The target is a MafI family immunity protein, or possibly one domain of it, with this sequence: MIELEKRMQAVLDEISEYLAPDTEGNVRELLVHGEAGIALELLCTQLVEFDIAIPMKIKEQLAVFAEDMGMEVSELQELKAFTGVSRDGFY

The binding site is mostly helical and mixes acidic, polar and hydrophobic side chains. The binder is a nanobody that starts as: QVQLQESGGGLVQPGGSLRLSCAASGSIDDSNVLGWYRQAPGKQREPVAISITEDKAIYAEPVKGRFTISRDNAQNKVYLQMNSLKPEDTAVYYCWLWDRSRKRISWGQGTQVTVSS

Backbone model:
Amino acid sequence: MIELEKRMQAVLDEISEYLAPDTEGNVRELLVHGEAGIALELLCTQLVEFDIAIPMKIKEQLAVFAEDMGMEVSELQELKAFTGVSRDGFY
Amino acid sequence: QVQLQESGGGLVQPGGSLRLSCAASGSIDDSNVLGWYRQAPGKQREPVAISITEDKAIYAEPVKGRFTISRDNAQNKVYLQMNSLKPEDTAVYYCWLWDRSRKRISWGQGTQVTVSS
Repeated sequence: MIELEKRMQAVLDEISEYLAPDTEGNVRELLVHGEAGIALELLCTQLVEFDIAIPMKIKEQLAVFAEDMGMEVSELQELKAFTGVSRDGFY
Repeated sequence: QVQLQESGGGLVQPGGSLRLSCAASGSIDDSNVLGWYRQAPGKQREPVAISITEDKAIYAEPVKGRFTISRDNAQNKVYLQMNSLKPEDTAVYYCWLWDRSRKRISWGQGTQVTVSS
């Protein structure tokens, strides 16, 4: 769980520019309090709700986190992903 | 989708207390995660408190020990008891609700809290 928390923090650092600040803050707060499963679920829910596209590499890492925790997060299938640089108009 | 409305904000002197309320239009149960955010002038919104279950809550470091989140599922309300208020606590406070079963997140409209002499 500590190793997983560090990996999730690194992902959040990489995608910080795509996230609304309140999304990022909630996810980080849950994560630092040992709620990695809830943090992952919330992150995916907010990415889908706000229609935020993320790098395909990051979507794949989120799927690995879910697998490592033995979770099903249905929003993972709904995540929009891209290859290359960030998209205009995202928060 | 649940509608949320905050109340209880106002002007208070340093060291004072306020209790914020958030009324939800729909049912609240233990599958819901609830919380409070705040946004000070010129700053990003930041988490304040998150009620994960009725028995488990987490708090941002600046408010730990001074603020308490609670919920009343029977009345569909969430509260934030704020004690020992400081000028740094001046912000618009927002409640939010995450209905995990419906995969929906709702945000309130905010209530102003001003801590000033």

Residues are numbered sequentially along each chain, not by an antibody scheme. All structures and outcomes here are computed predictions, untested by experiment.

At the outset, the nanobody's framework meets the target from P21 to E29, CDR2 covers target E29 to E35, and CDR3 reaches target N26, I38 to Q46, S74 and E75. Each mutant is made from and compared with the working design, meaning the best one so far.

What happens to binding with I52R? It is predicted to weaken. I52, in CDR2, rests against target L30 and E35. Arginine might seem a good partner for that glutamate, but the mutant cannot be placed reliably, perhaps because a long, charged chain fits poorly beside the leucine.

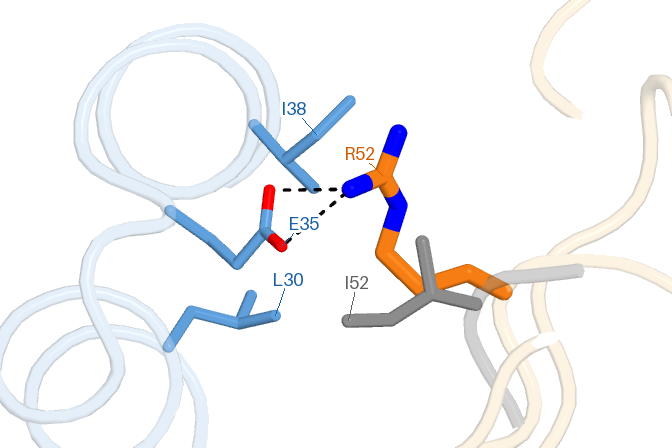
I52R beside target L30, E35 and I38, with the old side chain gray, the new one orange and target residues blue. In every panel, a dashed line is a polar contact in that particular model; a bond that most other predictions lack is treated as absent in the text.

Is I52N+W96T predicted to strengthen or weaken binding? To weaken it greatly. The edits put smaller, polar residues where I52 meets target L30 and E35 and where W96, in CDR3, lies against target N26. No dependable binding arrangement emerges, and the two effects cannot be separated.

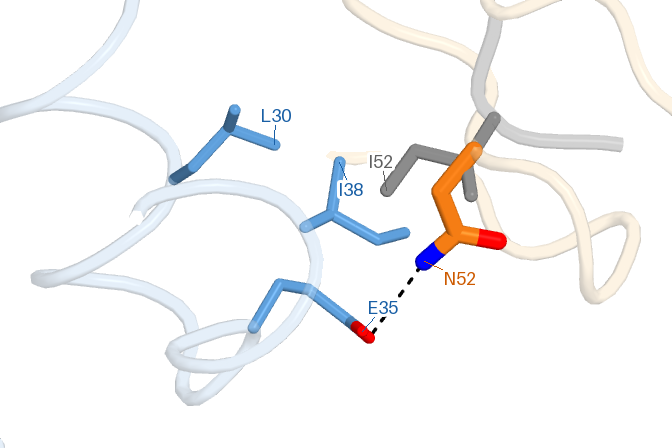
I52N with target L30, E35 and I38.

Is W96Q+I105V enhancing, neutral or detrimental? Enhancing, by prediction, and both CDR3 edits enter the working design. Q96 only grazes target N26, where tryptophan lay against it, and V105 keeps the contact with target Q46. Less hydrophobic bulk may suit these polar neighbors, but the contacts do not explain the gain.

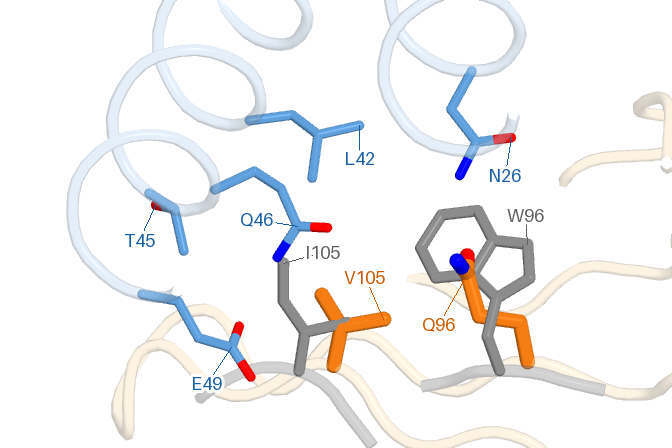
W96Q+I105V with target N26, L42, T45, Q46 and E49.

Which way does binding move with Y59T? Neither way to speak of in the prediction, so the edit is not kept. This CDR2 position hydrogen-bonds to target H33 through its backbone, which threonine does too, probably explaining the tolerance. Binder I50 also picks up contact with target E29.

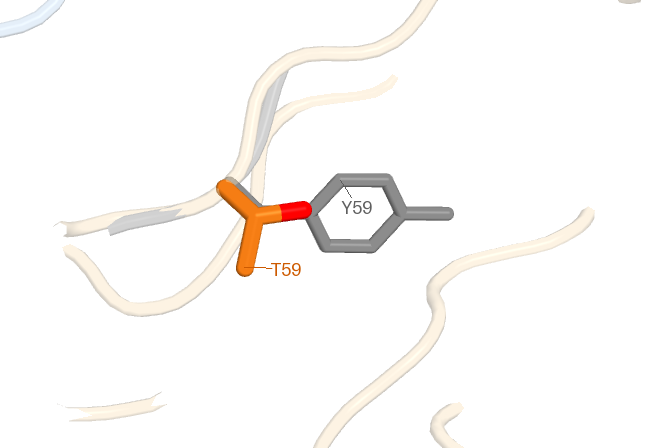
A close view of Y59T.

Does W98K undermine what the working design does well? Yes, predicted binding falls sharply. W98, in CDR3, lies across target I38, E41 and L42, and with lysine the complex becomes uncertain. A possible charge pair with the glutamate seems a poor trade for a ring covering two hydrophobic residues.

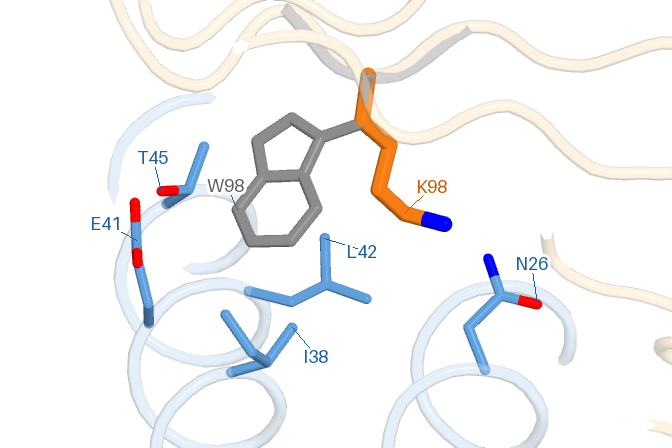
W98K laid onto the earlier design's pose, with target I38, E41 and L42.

What comes of K56S+Y59H? Modelled binding gets much weaker. K56, in CDR2, forms a salt bridge with target E35, whereas the short, neutral serine makes no lasting contact. H59 retains the backbone bond to target H33. The lost bridge is the likelier cause, though this pair does not isolate it.

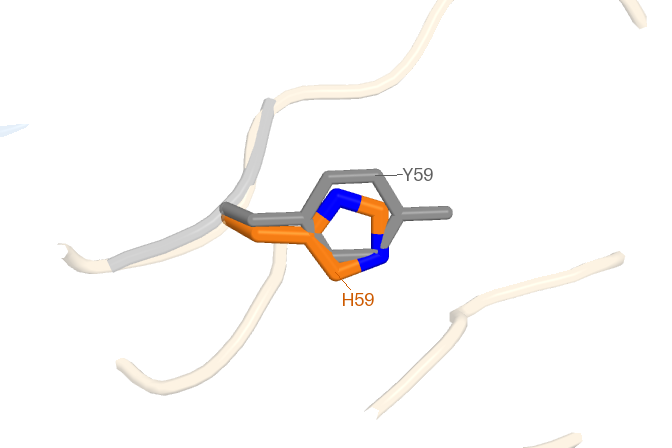
A close view of Y59H.

Should I52M+I58T strengthen or weaken binding? It is predicted to weaken it severely. Both CDR2 isoleucines touch target L30, and I58 also meets target E29 and H33. With a flexible methionine and a small, polar threonine, the binder has no clear placement, possibly because the fit around that leucine loosens.

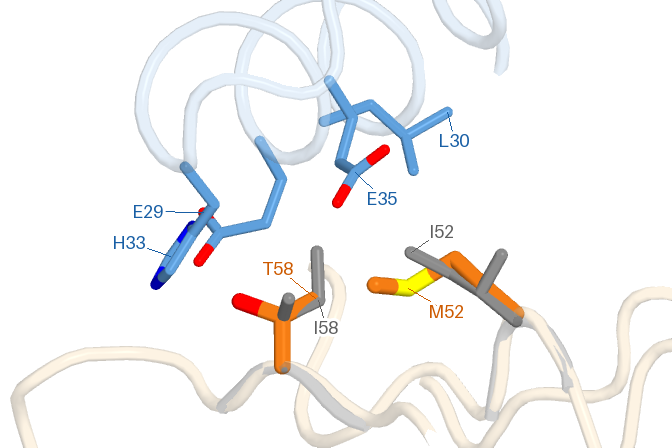
I52M+I58T laid onto the earlier design's pose, with target E29, L30, H33 and E35.

How does I58F+Y59G rate for affinity? As detrimental in the prediction. F58 still touches target L30 and H33 but no longer E29, and G59 keeps the backbone bond to target H33. Binder I50 gains target E29, while binder I52 loses target L30 and E35. The ring may displace its neighbor, or glycine may loosen the chain.

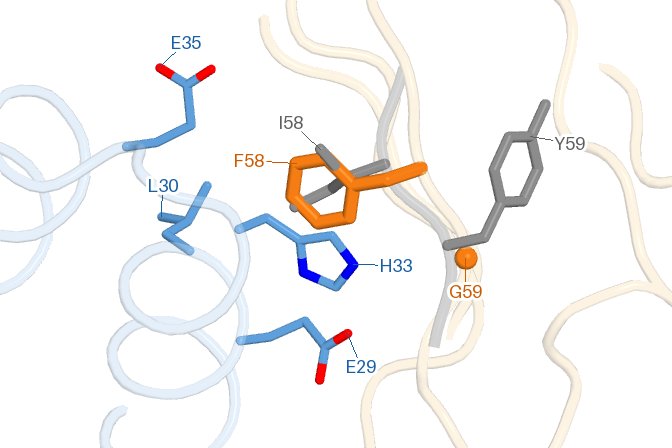
I58F+Y59G with target E29, L30, H33 and E35.

In which direction does I58Y take binding? Steeply downward, as computed. Isoleucine nestles among target E29, L30 and H33, but tyrosine leaves the binding geometry unresolved. This single edit suggests that a large ring with a polar tip fits the spot badly.

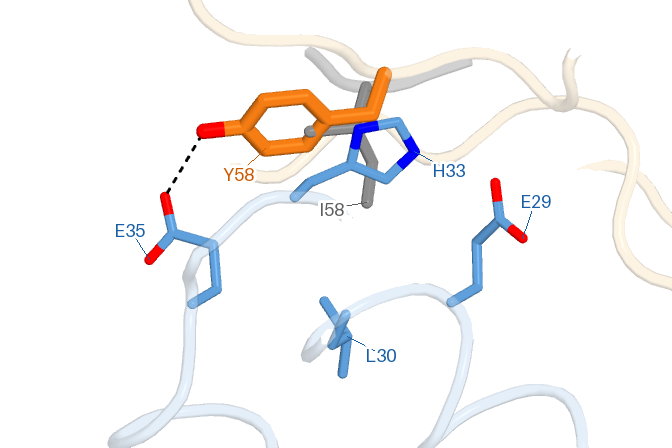
I58Y with target E29, L30, H33 and E35.

Does Y59H+S101R undermine the working design? No, predicted binding improves, and both edits are carried forward. H59 keeps the backbone bond to target H33, and binder I50 gains contact with target E29. Position 101, in CDR3, has no stable contact before or after. Added positive charge may suit the acidic site, but the contacts do not settle the cause. Since Y59H is acceptable here, K56S looks more responsible for the earlier loss.

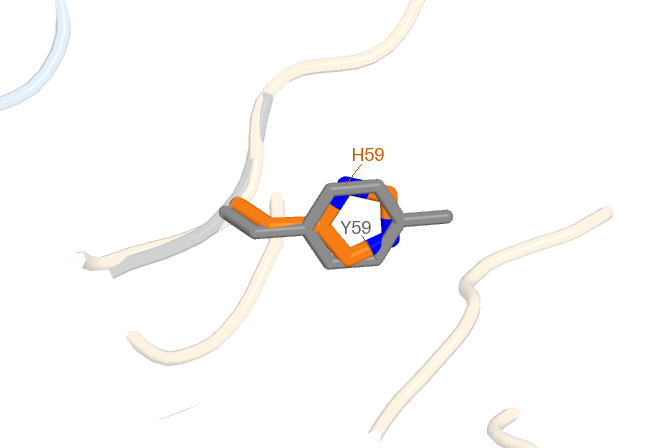
Y59H seen up close.

What happens if we go with R100G? Predicted binding becomes far weaker. Glycine removes the side chain that forms CDR3's salt bridge to target E41, and the mutant has no trustworthy placement. Lost charge pairing and a floppier loop could both contribute.

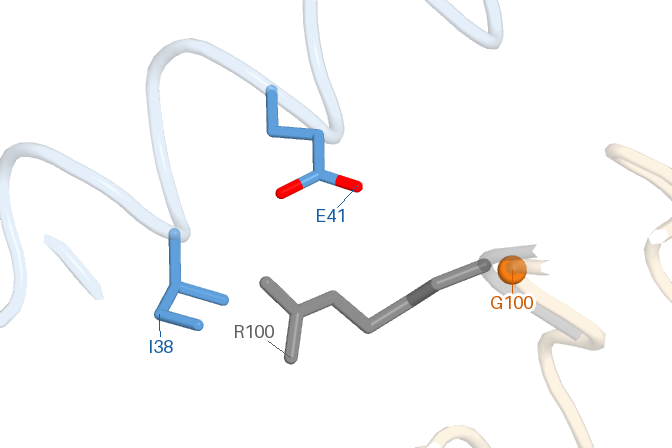
R100G laid onto the earlier design's pose, with target I38 and E41.

Is I58Q+R100T expected to strengthen or weaken binding? To weaken it greatly. Polar glutamine replaces the isoleucine against target E29, L30 and H33, while threonine cannot reproduce the salt bridge to target E41. The complex is uncertain, and earlier single edits suggest that either position could be responsible.

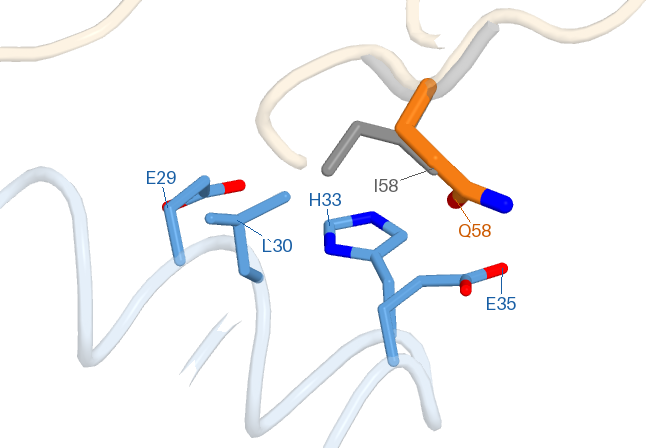
I58Q laid onto the earlier design's pose, with target E29, L30, H33 and E35.

Does I52F+K56D count as enhancing, neutral or detrimental? As strongly detrimental to computed affinity. Phenylalanine adds bulk by target L30 and E35, and aspartate puts a negative charge where lysine paired with that glutamate. Crowding and repulsion are both plausible, but there is no reliable structure to distinguish them.

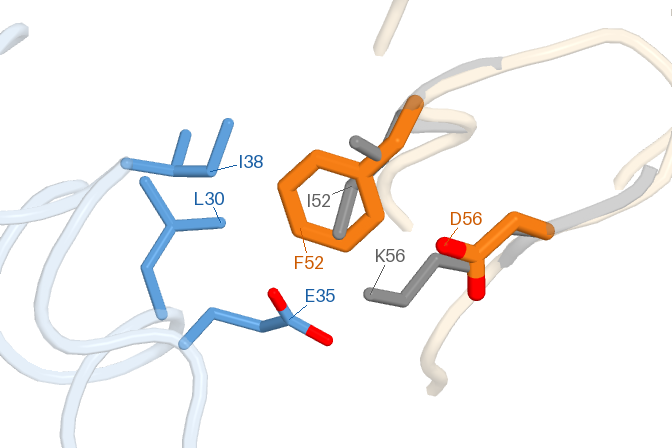
I52F+K56D laid onto the earlier design's pose, with target L30, E35 and I38.

Where does I52V send binding? Far downward in the prediction. Valine is only one carbon smaller than the isoleucine touching target L30 and E35, yet the binder no longer settles convincingly. Hydrophobic character alone seems insufficient here, and reach and shape probably matter too.

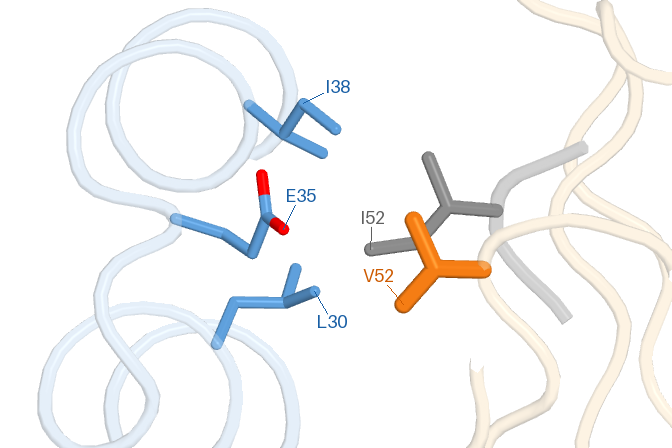
I52V with target L30, E35 and I38.

Does K103H undercut the working design? Yes, modelled binding weakens. K103, in CDR3, hydrogen-bonds to target S74 and lies along target E75, forming a salt bridge. Histidine touches and hydrogen-bonds to that glutamate but loses the bridge and the serine bond, probably because it is shorter and mostly uncharged.

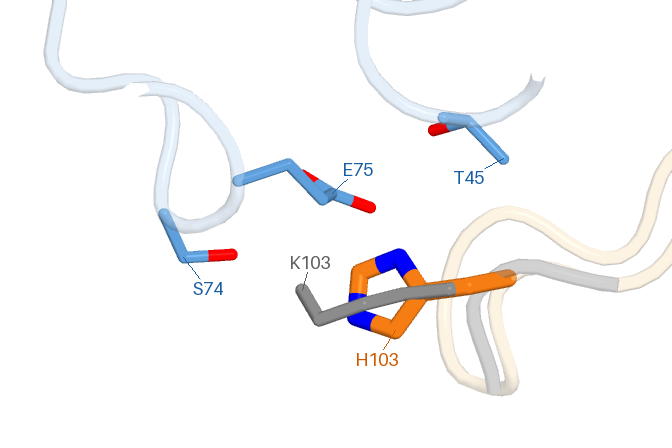
K103H with target T45, S74 and E75.

What does W98F do to binding? It is predicted to improve it, and the edit joins the working design. Phenylalanine keeps target I38, E41 and L42 and adds T45, while binder V33, I52 and R100 all gain contact with target I38. The smaller ring may let the loops close around that residue. This apparently outweighs losing binder I52's contact with target L30, K103's bond to target S74 and W107's contact with target D22.

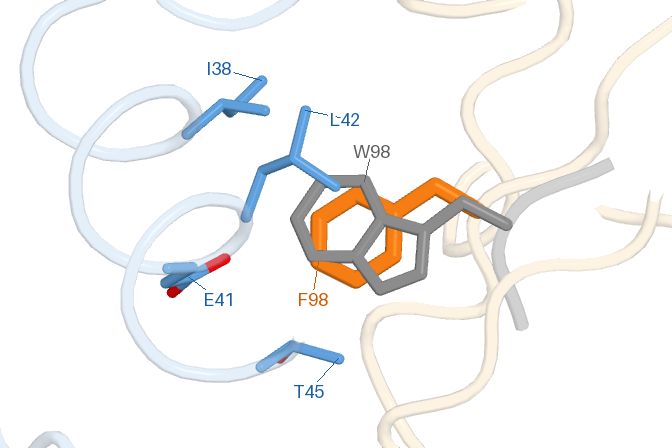
W98F with target I38, E41, L42 and T45.

Is Q96W+K103R predicted to strengthen or weaken binding? To weaken it. Q96 by now hydrogen-bonds to target N26, whereas tryptophan only rests against it. R103 keeps lysine's contact with target E75, adds a salt bridge there and reaches target E41. Binder Y37 and W107 gain contact with target D22, but Y37 loses its bond to target N26 and binder Q44 leaves target P21. The lost hydrogen bonds may outweigh the gains, though neither edit is isolated.

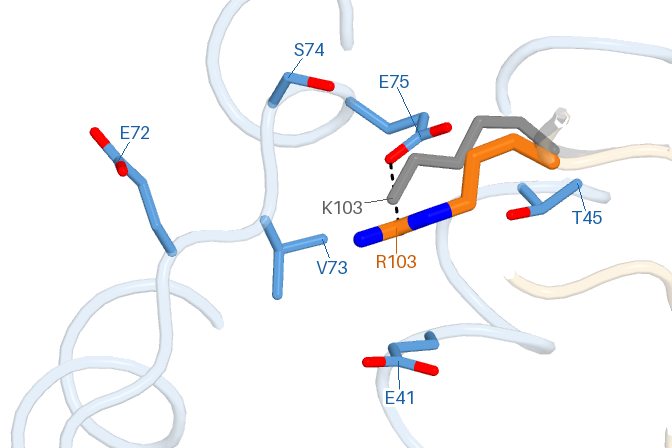
K103R with target E41, T45, S74 and E75.

The best design overall carries Y59H+W96Q+W98F+S101R+I105V and is predicted to bind far better than the start, with a confidently modelled interface: QVQLQESGGGLVQPGGSLRLSCAASGSIDDSNVLGWYRQAPGKQREPVAISITEDKAIHAEPVKGRFTISRDNAQNKVYLQMNSLKPEDTAVYYCQLFDRRRKRVSWGQGTQVTVSS

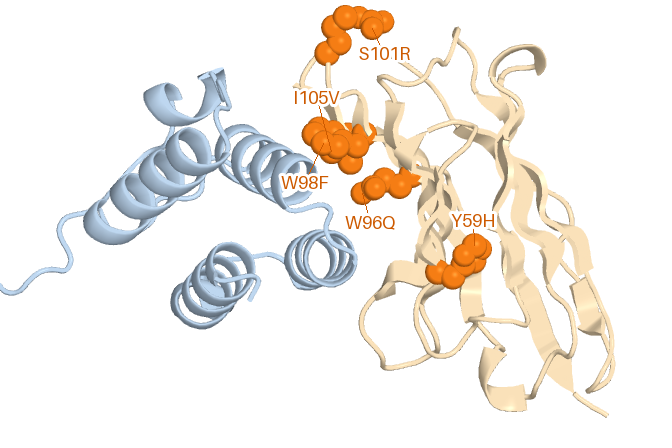
The whole final complex, with the target pale blue, the binder pale orange and side chains that differ from the start as orange spheres.

What, then, does this target want from a binder? The predictions favor closely fitted hydrophobic side chains flanked by positive charges. That means binder isoleucines at 52 and 58 around target L30, H33, E35 and I38, phenylalanine at 98 over target I38 and L42, and binder K56 and R100 paired with target E35 and E41. Lysine is preferred to histidine at 103, beside target E75. Binder Q96, hydrogen-bonding to target N26, is favored along with V105, and H59 along with R101, though only as pairs. Binder Y37, Q44, R45, P47 and I50 supply further contacts but go untested.

The predictions argue against resizing the isoleucines at 52 and 58, putting polar or charged residues on the hydrophobic patch, and giving up the positive charge at 56 or 100.